Designing a minibinder for the bacteriophage CI repressor N-terminal domain-containing protein from Pedobacter

Target sequence: MVEKIDKTLILNRIKSHYKFKSDVQLAKFFGIAGTTLSNWYVRDTMNYDLVFTKCGELNPNWIVFGEGKPTKGYPNLEDTPFSITEEVLEKIKSAKDMEIARLQELLASHEATIAAQAIAMEAMKKLLDLQGKG

Starting binder: MERLLRKALELAEDMAADSEEVQDLKRQVRSLIKEARKAKSEKAKKKVEKKGRKVAQKVAKLYVQDVADQKRKIQKKIERVRNGNYDPNDDNN

Computed backbone of the complex, before any changes:
């Protein structure tokens, strides 16, 4: 455990995990102004509640200290003893299945909304065309 | 040992990536399963166990990387769908 928590390191770990190329992307992810995020770097401060809420899938010890694995439910394979077991592999598989299924359901929900909007717009366009025809 | 290797093969076959490294790992795991069935002496069993745990660890590491890549691709697609009405080339809107 370090004596002082370096918030720049935390932010860099988060950017690296999500593959954000800029602080603009990171600020958008947190839903804050770019100037607010800049102040976090300059003052070495952070809204921990916001960060942990937005990064709820990430391991808190990894966020804060860089210790363990980045995500919950995955063991740190680099530090795992040479005794990989069937149970460890099963845990990894279960965690993946749960996380991928959740993301795919979210994607499908958004895609369904867009498709429904497109259908409604096309129907409205047809109705407007029929009005002009008489 | 055979149970561990069969689980490792399950993970390797579940990967979205189909690289030569993944294909080579699958071949190694299948070979070790056969070796585990044939191992009768204590020395042969220990040799298979050492090899098996190393290969299983390698499979697990690649699997976790493969999962991270899958998550990233889905998250990008979610972001693109959420921003579907925004045209980044039209900054005046």
């Amino acid at each position: 455990m370090v004596e002082k928590i370096d918030k720049t390191l935390i932010l860099n770990r988060i950017k690296s995990h999500y593959k954000f190329k800029s602080d603009v992307q990171l600020a958008k992810f947190f839903g804050i102004a770019g100037t607010t995020l800049s102040n976090w770097y300059v003052r070495d401060t952070m809204n921990y509640d916001l960060v942990f809420t937005k990064c709820g899938e990430l391991n808190p010890n990894w966020i804060v200290f860089g210790e363990g694995k980045p995500t919950k439910g995955y063991p740190n394979l680099e530090d795992t003893p040479f005794s990989i077991t069937e149970e460890v592999l099963e845990k990894i598989k279960s965690a993946k299945d749960m996380e991928i299924a959740r993301l795919q359901e979210l994607l499908a929900s958004h895609e369904a909304t867009i498709a429904a909007q497109a259908i409604a717009m096309e129907a409205m366009k047809k109705l407007l065309d029929l009005q002009g025809k008489g | 040992m055979e149970r561990l290797l069969r689980k490792a093969l399950e993970l390797a076959e579940d990967m979205a990536a189909d690289s030569e490294e993944v294909q080579d790992l699958k071949r190694q795991v299948r070979s070790l399963i056969k070796e585990a069935r044939k191992a009768k002496s204590e020395k042969a069993k220990k040799k298979v166990e050492k090899k098996g745990r190393k290969v299983a660890q390698k499979v697990a590491k690649l699997y976790v990387q493969d999962v991270a890549d899958q998550k990233r691709k889905i998250q990008k697609k979610i972001e693109r769908v959420r921003n579907g009405n925004y045209d980044p080339n039209d900054d005046n809107n």

All structures and binding outcomes here are computed predictions, and none has been measured in an experiment.

Trial 1. Problem: Does the binder edit K61V damage the interface of the starting design, the first incumbent? Solution: Yes, binding is predicted to suffer. K61, in the binder's third helix, rests against target L77, which the shorter valine seems unable to reach. The binder shifts, gaining contacts with target I100 but losing the salt bridge from its D14 to target K96. The edit is dropped.

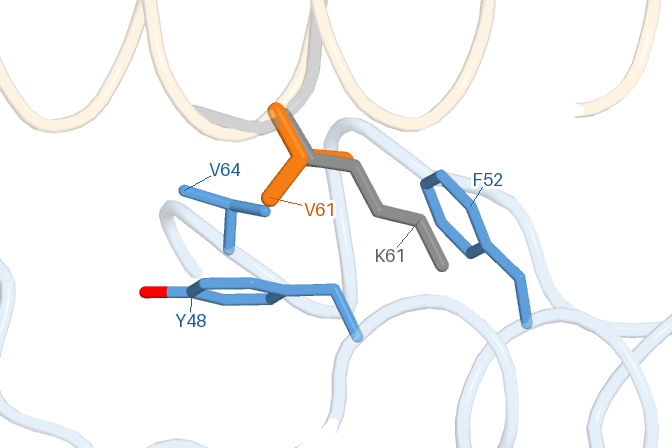
K61V with target Y48, F52 and V64; close-ups show the old side chain in gray, the new in orange and target residues in blue. These views use one predicted model apiece and draw its polar contacts as dashes; only those that persist from model to model count as bonds in the text.

Trial 2. Problem: Is Y63N an improvement or a regression over the incumbent? Solution: A large regression in predicted binding, so it is discarded. The third-helix tyrosine lies against target I92 and K96, and with asparagine the binder cannot be placed reliably. A small polar amide probably cannot replace a ring that covers both isoleucine and the hydrocarbon stem of lysine.

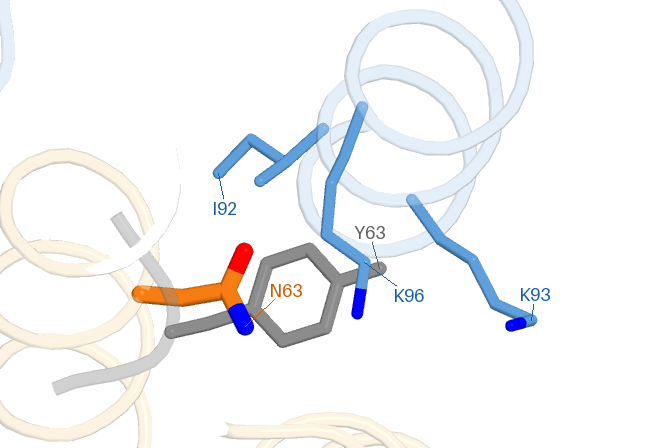
Y63N beside target I92, K93 and K96.

Trial 3. Problem: Do R53V, K71M and I78L together compromise binding relative to the incumbent? Solution: Yes, they are predicted to compromise it severely, and none is kept. Along the third helix, R53 hydrogen-bonds to the backbone of target I84, K71 forms a salt bridge with target E99, and I78 meets target L106 and L107. The variant has no dependable pose. Losing both polar links may matter, but no edit can be singled out.

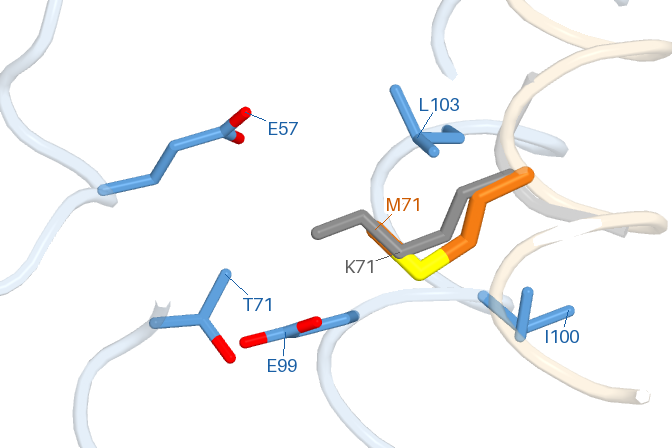
K71M overlaid near target E57, T71, E99, I100 and L103.

Trial 4. Problem: What do K71R, R72Q and K77L do to the strength of the complex? Solution: They are predicted to weaken it greatly, so the incumbent stays. Of these third-helix residues, K71 engages target E99 and L103, K77 leans on target L107, and R72 has no lasting partner. Arginine preserves the charge at 71, yet the binder's placement becomes uncertain, leaving the cause unresolved.

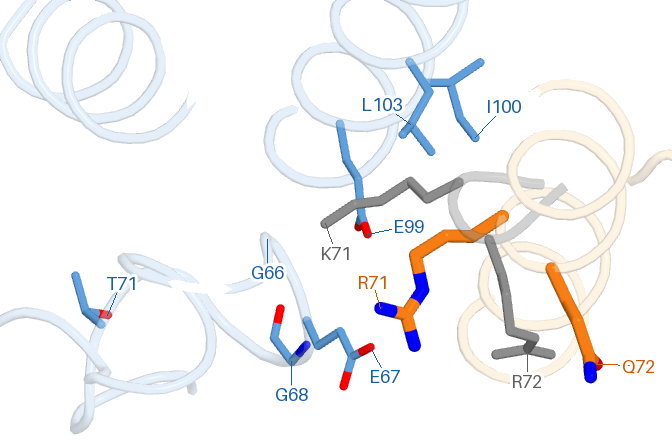
K71R and R72Q with target E67, T71, E99, I100 and L103.

Trial 5. Problem: Can you tell me whether Y63Q damages the interface? Solution: Yes, predicted binding suffers badly, and tyrosine is retained. Glutamine is longer than asparagine, but it too leaves the binder without a convincing pose. Both results suggest that target I92 and K96 need a broad, largely nonpolar partner.

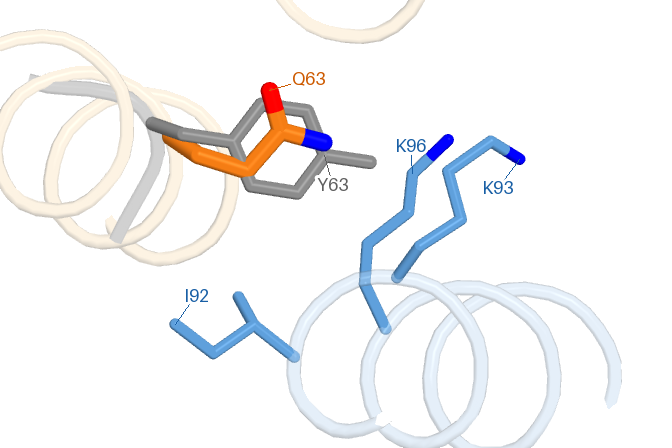
Y63Q overlaid beside target I92, K93 and K96.

Trial 6. Problem: In terms of binding, is A56R an improvement or a regression? Solution: A large predicted regression, and it is set aside. The third-helix alanine only grazes target I84 and L89, while the arginine variant finds no reliable placement. A long, charged side chain probably fits poorly beside these hydrophobic residues.

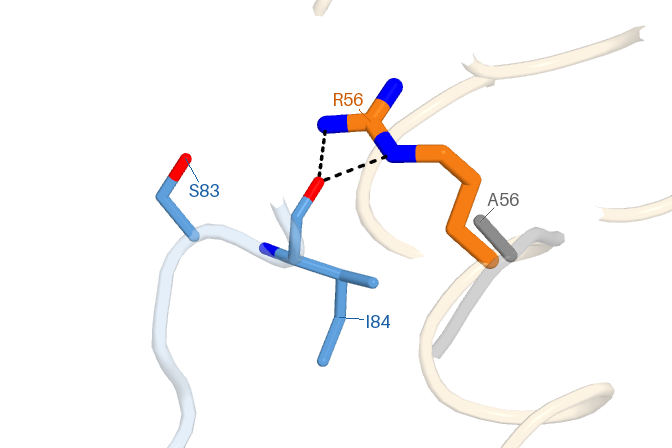
A56R near target S83 and I84.

Trial 7. Problem: Do R72Q, Q75R and I78M compromise binding? Solution: Yes, predicted binding falls, and these third-helix edits are dropped. Position 72 has no steady partner before or after, and methionine preserves the contacts of I78 with target L106 and L107. Arginine loses the contact of Q75 with target L103, a plausible cause that this trial does not isolate.

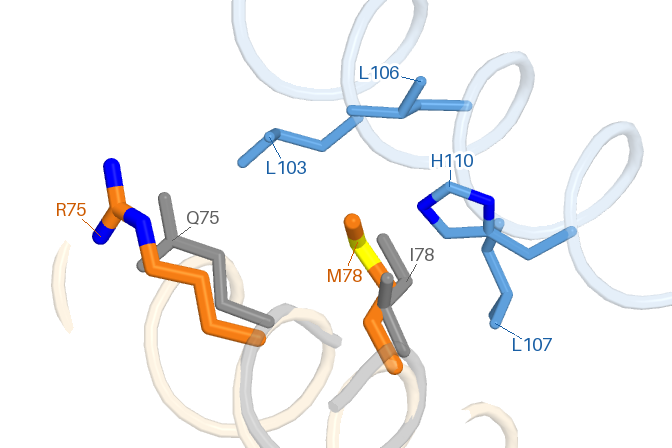
I78M and Q75R overlaid with target L103, L106, L107 and H110.

Trial 8. Problem: What do K50N, Q57P and R82Q do to the complex? Solution: They weaken predicted binding and are not kept. Binder position 50 stays out of contact, while Q82 adds a hydrogen bond to target H110. However, binder positions 57 and 53 lose their hydrogen bonds to the backbone of target L77 and I84, respectively. Proline may also distort the third helix, though its own share is unknown.

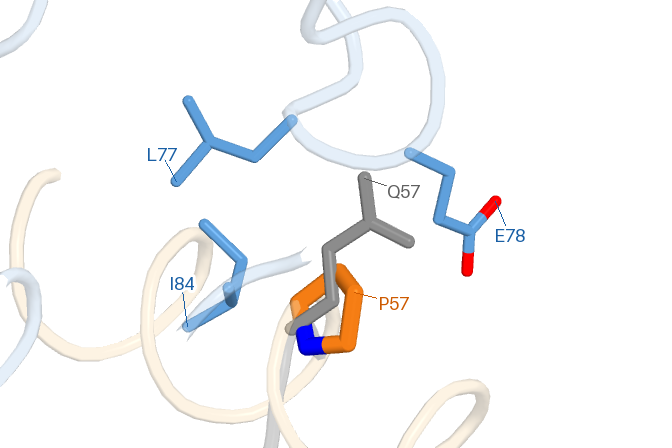
Q57P overlaid with target L77, E78 and I84.

Trial 9. Problem: Would I74V damage the interface? Solution: Yes, binding is expected to suffer greatly, so isoleucine stays. I74, in the third helix, nestles against target I100 and L103. Valine is just one carbon smaller, yet no trustworthy pose emerges, suggesting that this hydrophobic patch needs a close fit.

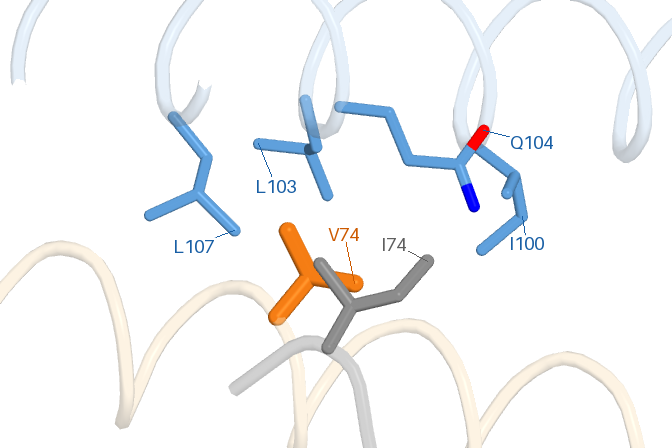
I74V among target I100, L103, Q104 and L107.

Trial 10. Problem: Is V67W an improvement or a regression over the incumbent? Solution: An improvement in predicted binding. The third-helix valine touches only target K96, whereas tryptophan spreads across target Y74, A95, K96, E99 and I100 and hydrogen-bonds to E99. The broad ring and its NH group apparently outweigh the loss of packing by binder A60 and K61 on target L77. This variant becomes the incumbent.

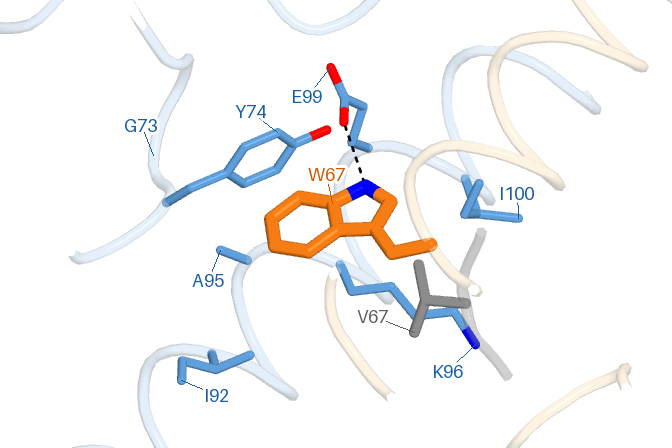
V67W with target Y74, A95, K96, E99 and I100.

Trial 11. Problem: Does E79L compromise binding relative to the incumbent? Solution: No, it is predicted to roughly match it. The third-helix glutamate has no steady partner, while leucine reaches target Y48, V64 and F65 as the binder shifts. Binder R82 also gains contact with target F65 and a salt bridge to target E67. The added contacts do not explain the level result, and the incumbent stays.

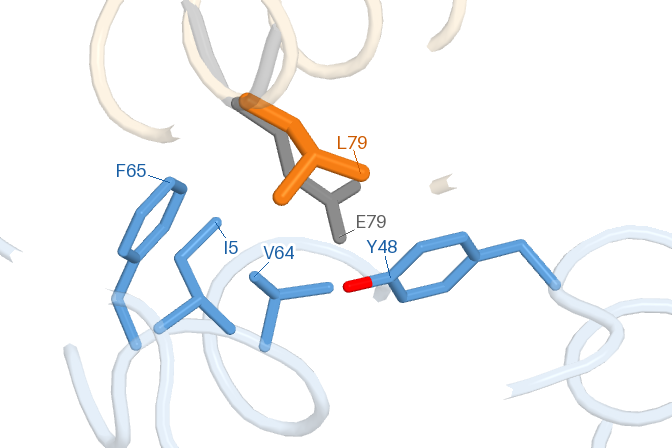
E79L overlaid with target I5, Y48, V64 and F65.

Trial 12. Problem: What do A60S, A68S and E79Q do to the strength of the complex? Solution: They weaken the modelled complex sharply and are discarded. In the third helix, A60 brushes target L77, I84, L89 and I92, and A68 brushes target Y74. The variant sits differently, with S60 grazing target M121 and neither S68 nor Q79 engaged. Hydroxyl groups may suit the original nonpolar surroundings poorly, but the effects cannot be separated.

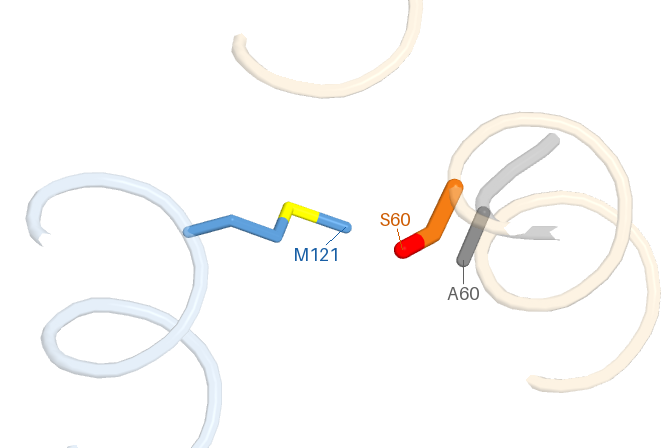
A60S overlaid with target M121.

Trial 13. Problem: Can you tell me whether R72Q alone damages the interface? Solution: No, binding is predicted to hold. In the incumbent, this third-helix arginine forms a salt bridge with target E57. Glutamine gives that up at no evident cost, so the bridge probably contributes little. The edit is not adopted.

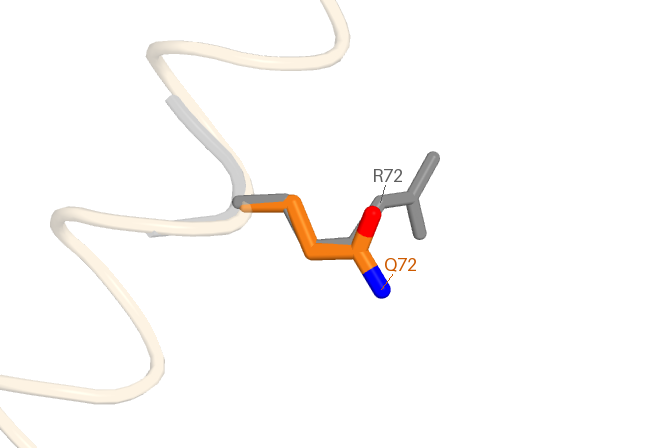
R72Q overlaid, with no target residue close enough to draw.

Trial 14. Problem: Is N92Y an improvement or a regression? Solution: Neither; predicted binding is on par, and the incumbent stays. This position in the binder's terminal loop makes no lasting target contact with either residue. Elsewhere, binder R3 loses its packing on target E86 and binder K61 its salt bridge to target E78, apparently with little effect.

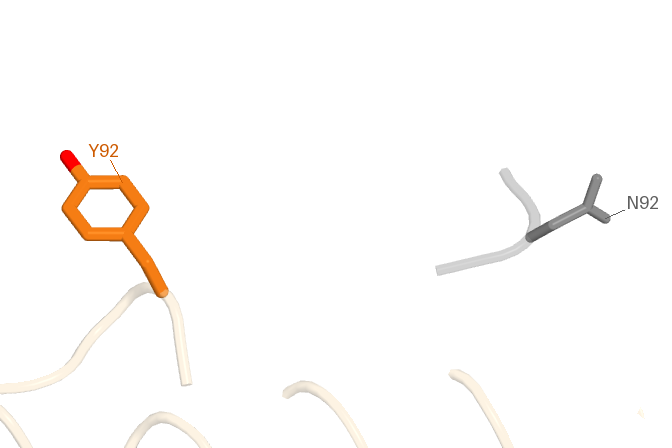
N92Y overlaid, with no target residue near enough to show.

Trial 15. Problem: Does L11Y compromise binding? Solution: Yes, the predicted loss is large, and leucine is retained. L11, in the binder's first helix, sits against target L89 and K93. With tyrosine the binder has no reliable pose, perhaps because the bulkier, polar-tipped ring cannot fit the same space.

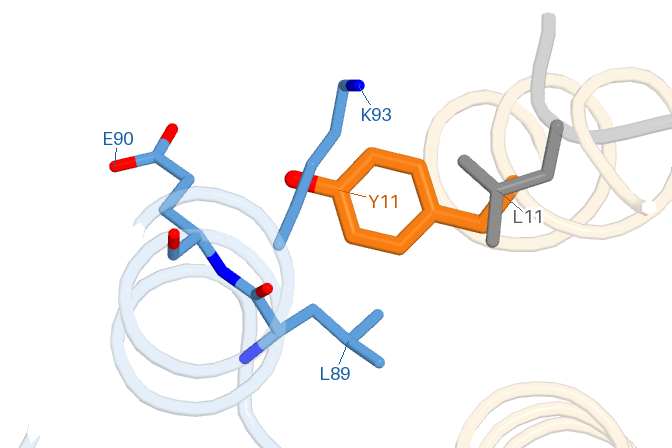
L11Y beside target L89, E90 and K93.

Trial 16. Problem: What does V64M do to the strength of the complex? Solution: It is predicted to weaken it greatly and is dropped. The third-helix valine rests on target Y74, whereas methionine meets target I114 in a different binding arrangement. The original site seems to prefer a compact side chain to a long, flexible one.

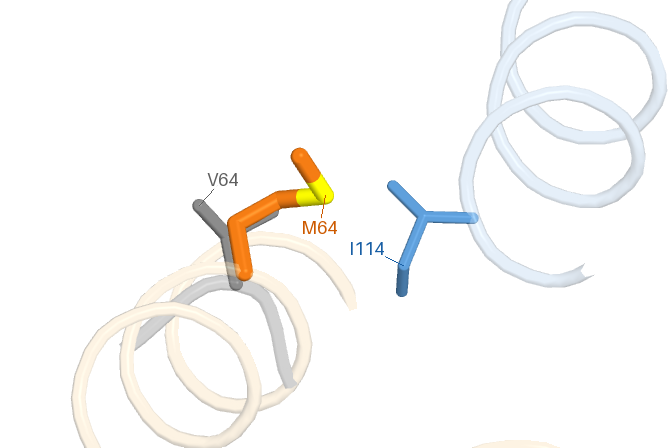
V64M overlaid with target I114.

Trial 17. Problem: Would R3Y, E79L and R82D together damage the interface? Solution: No, they are predicted to benefit binding, and all pass into the incumbent. In the first helix, R3Y gives up a salt bridge and only skims target E86. As the binder shifts, its third-helix L79 settles among target I5, I10, Y48, F52 and V64. Binder R82 only grazes target L106 and H110, but D82 forms salt bridges with target K4 and K7, plus backbone-mediated hydrogen bonds with target K4 and I5. Since E79L alone is neutral, hydrophobic packing and charge pairing may cooperate, though R3Y could also contribute.

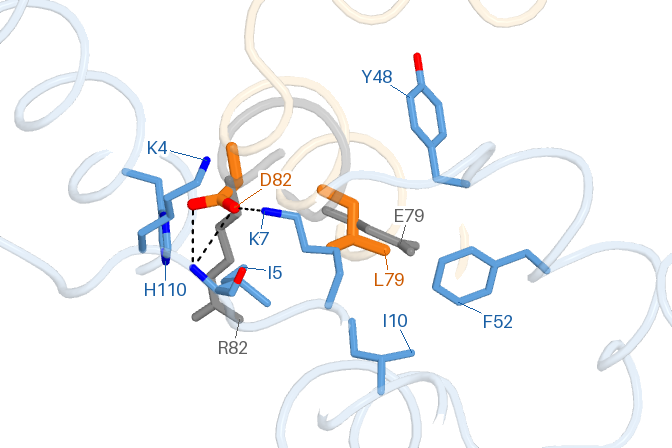
R82D and E79L overlaid with target K4, I5, K7, I10, Y48 and F52.

Trial 18. Problem: Is N83D an improvement or a regression over the incumbent? Solution: An improvement in predicted binding, and it is kept. Near the end of the third helix, asparagine hydrogen-bonds to target T45 and the backbone of target M46. Aspartate bonds to target T45 and Y48, whose hydroxyls plausibly suit a charged acceptor. Binder R80 gains a salt bridge with target D49 and binder D82 a hydrogen bond to target H110, although binder Y86 loses its packing on target T45, M46 and N47.

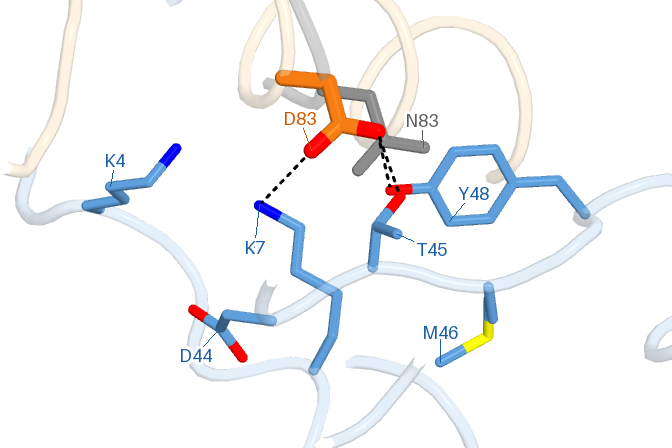
N83D with target K4, K7, D44, T45, M46 and Y48.

The best design overall carries R3Y, V67W, E79L, R82D and N83D. It has a confidently modelled interface and is predicted to bind far better than the start.

Final binder: MEYLLRKALELAEDMAADSEEVQDLKRQVRSLIKEARKAKSEKAKKKVEKKGRKVAQKVAKLYVQDWADQKRKIQKKILRVDDGNYDPNDDNN

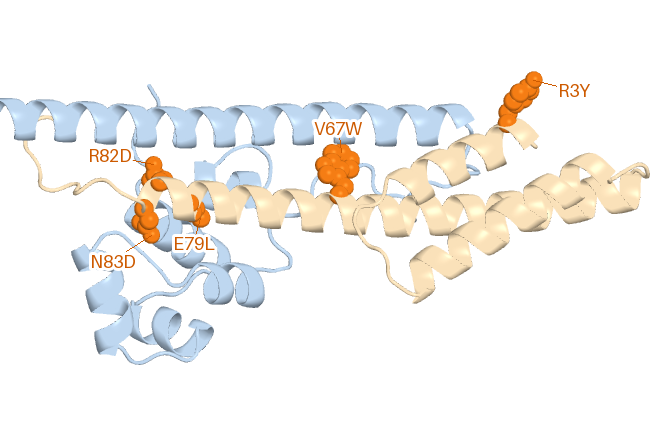
The final complex, with the target in pale blue, the binder in pale orange and side chains that differ from the start as orange spheres.

Against this target, the predictions favor close hydrophobic packing along the helix that bears L89, I92, I100 and L103. On the binder, that means leucine at 11, tyrosine at 63, a broad, hydrogen-bonding tryptophan at 67 and isoleucine at 74, with a compact valine at 64 facing target Y74. They also favor a combination farther along the third helix: hydrophobic L79 against target Y48 and F52, acidic D82 beside target K4 and K7, and D83 accepting hydrogen bonds from target T45 and Y48.

The predictions argue against polar amides at binder position 63, valine at 61 or 74, and the larger residues tried at 11, 56 and 64. Proline at 57, serines at 60 and 68, and replacement of R53 or K71 also look risky, though each appears only alongside other edits. Positions 72 and 92 tolerate the single edits tried, and extra contacts alone do not guarantee better predicted binding.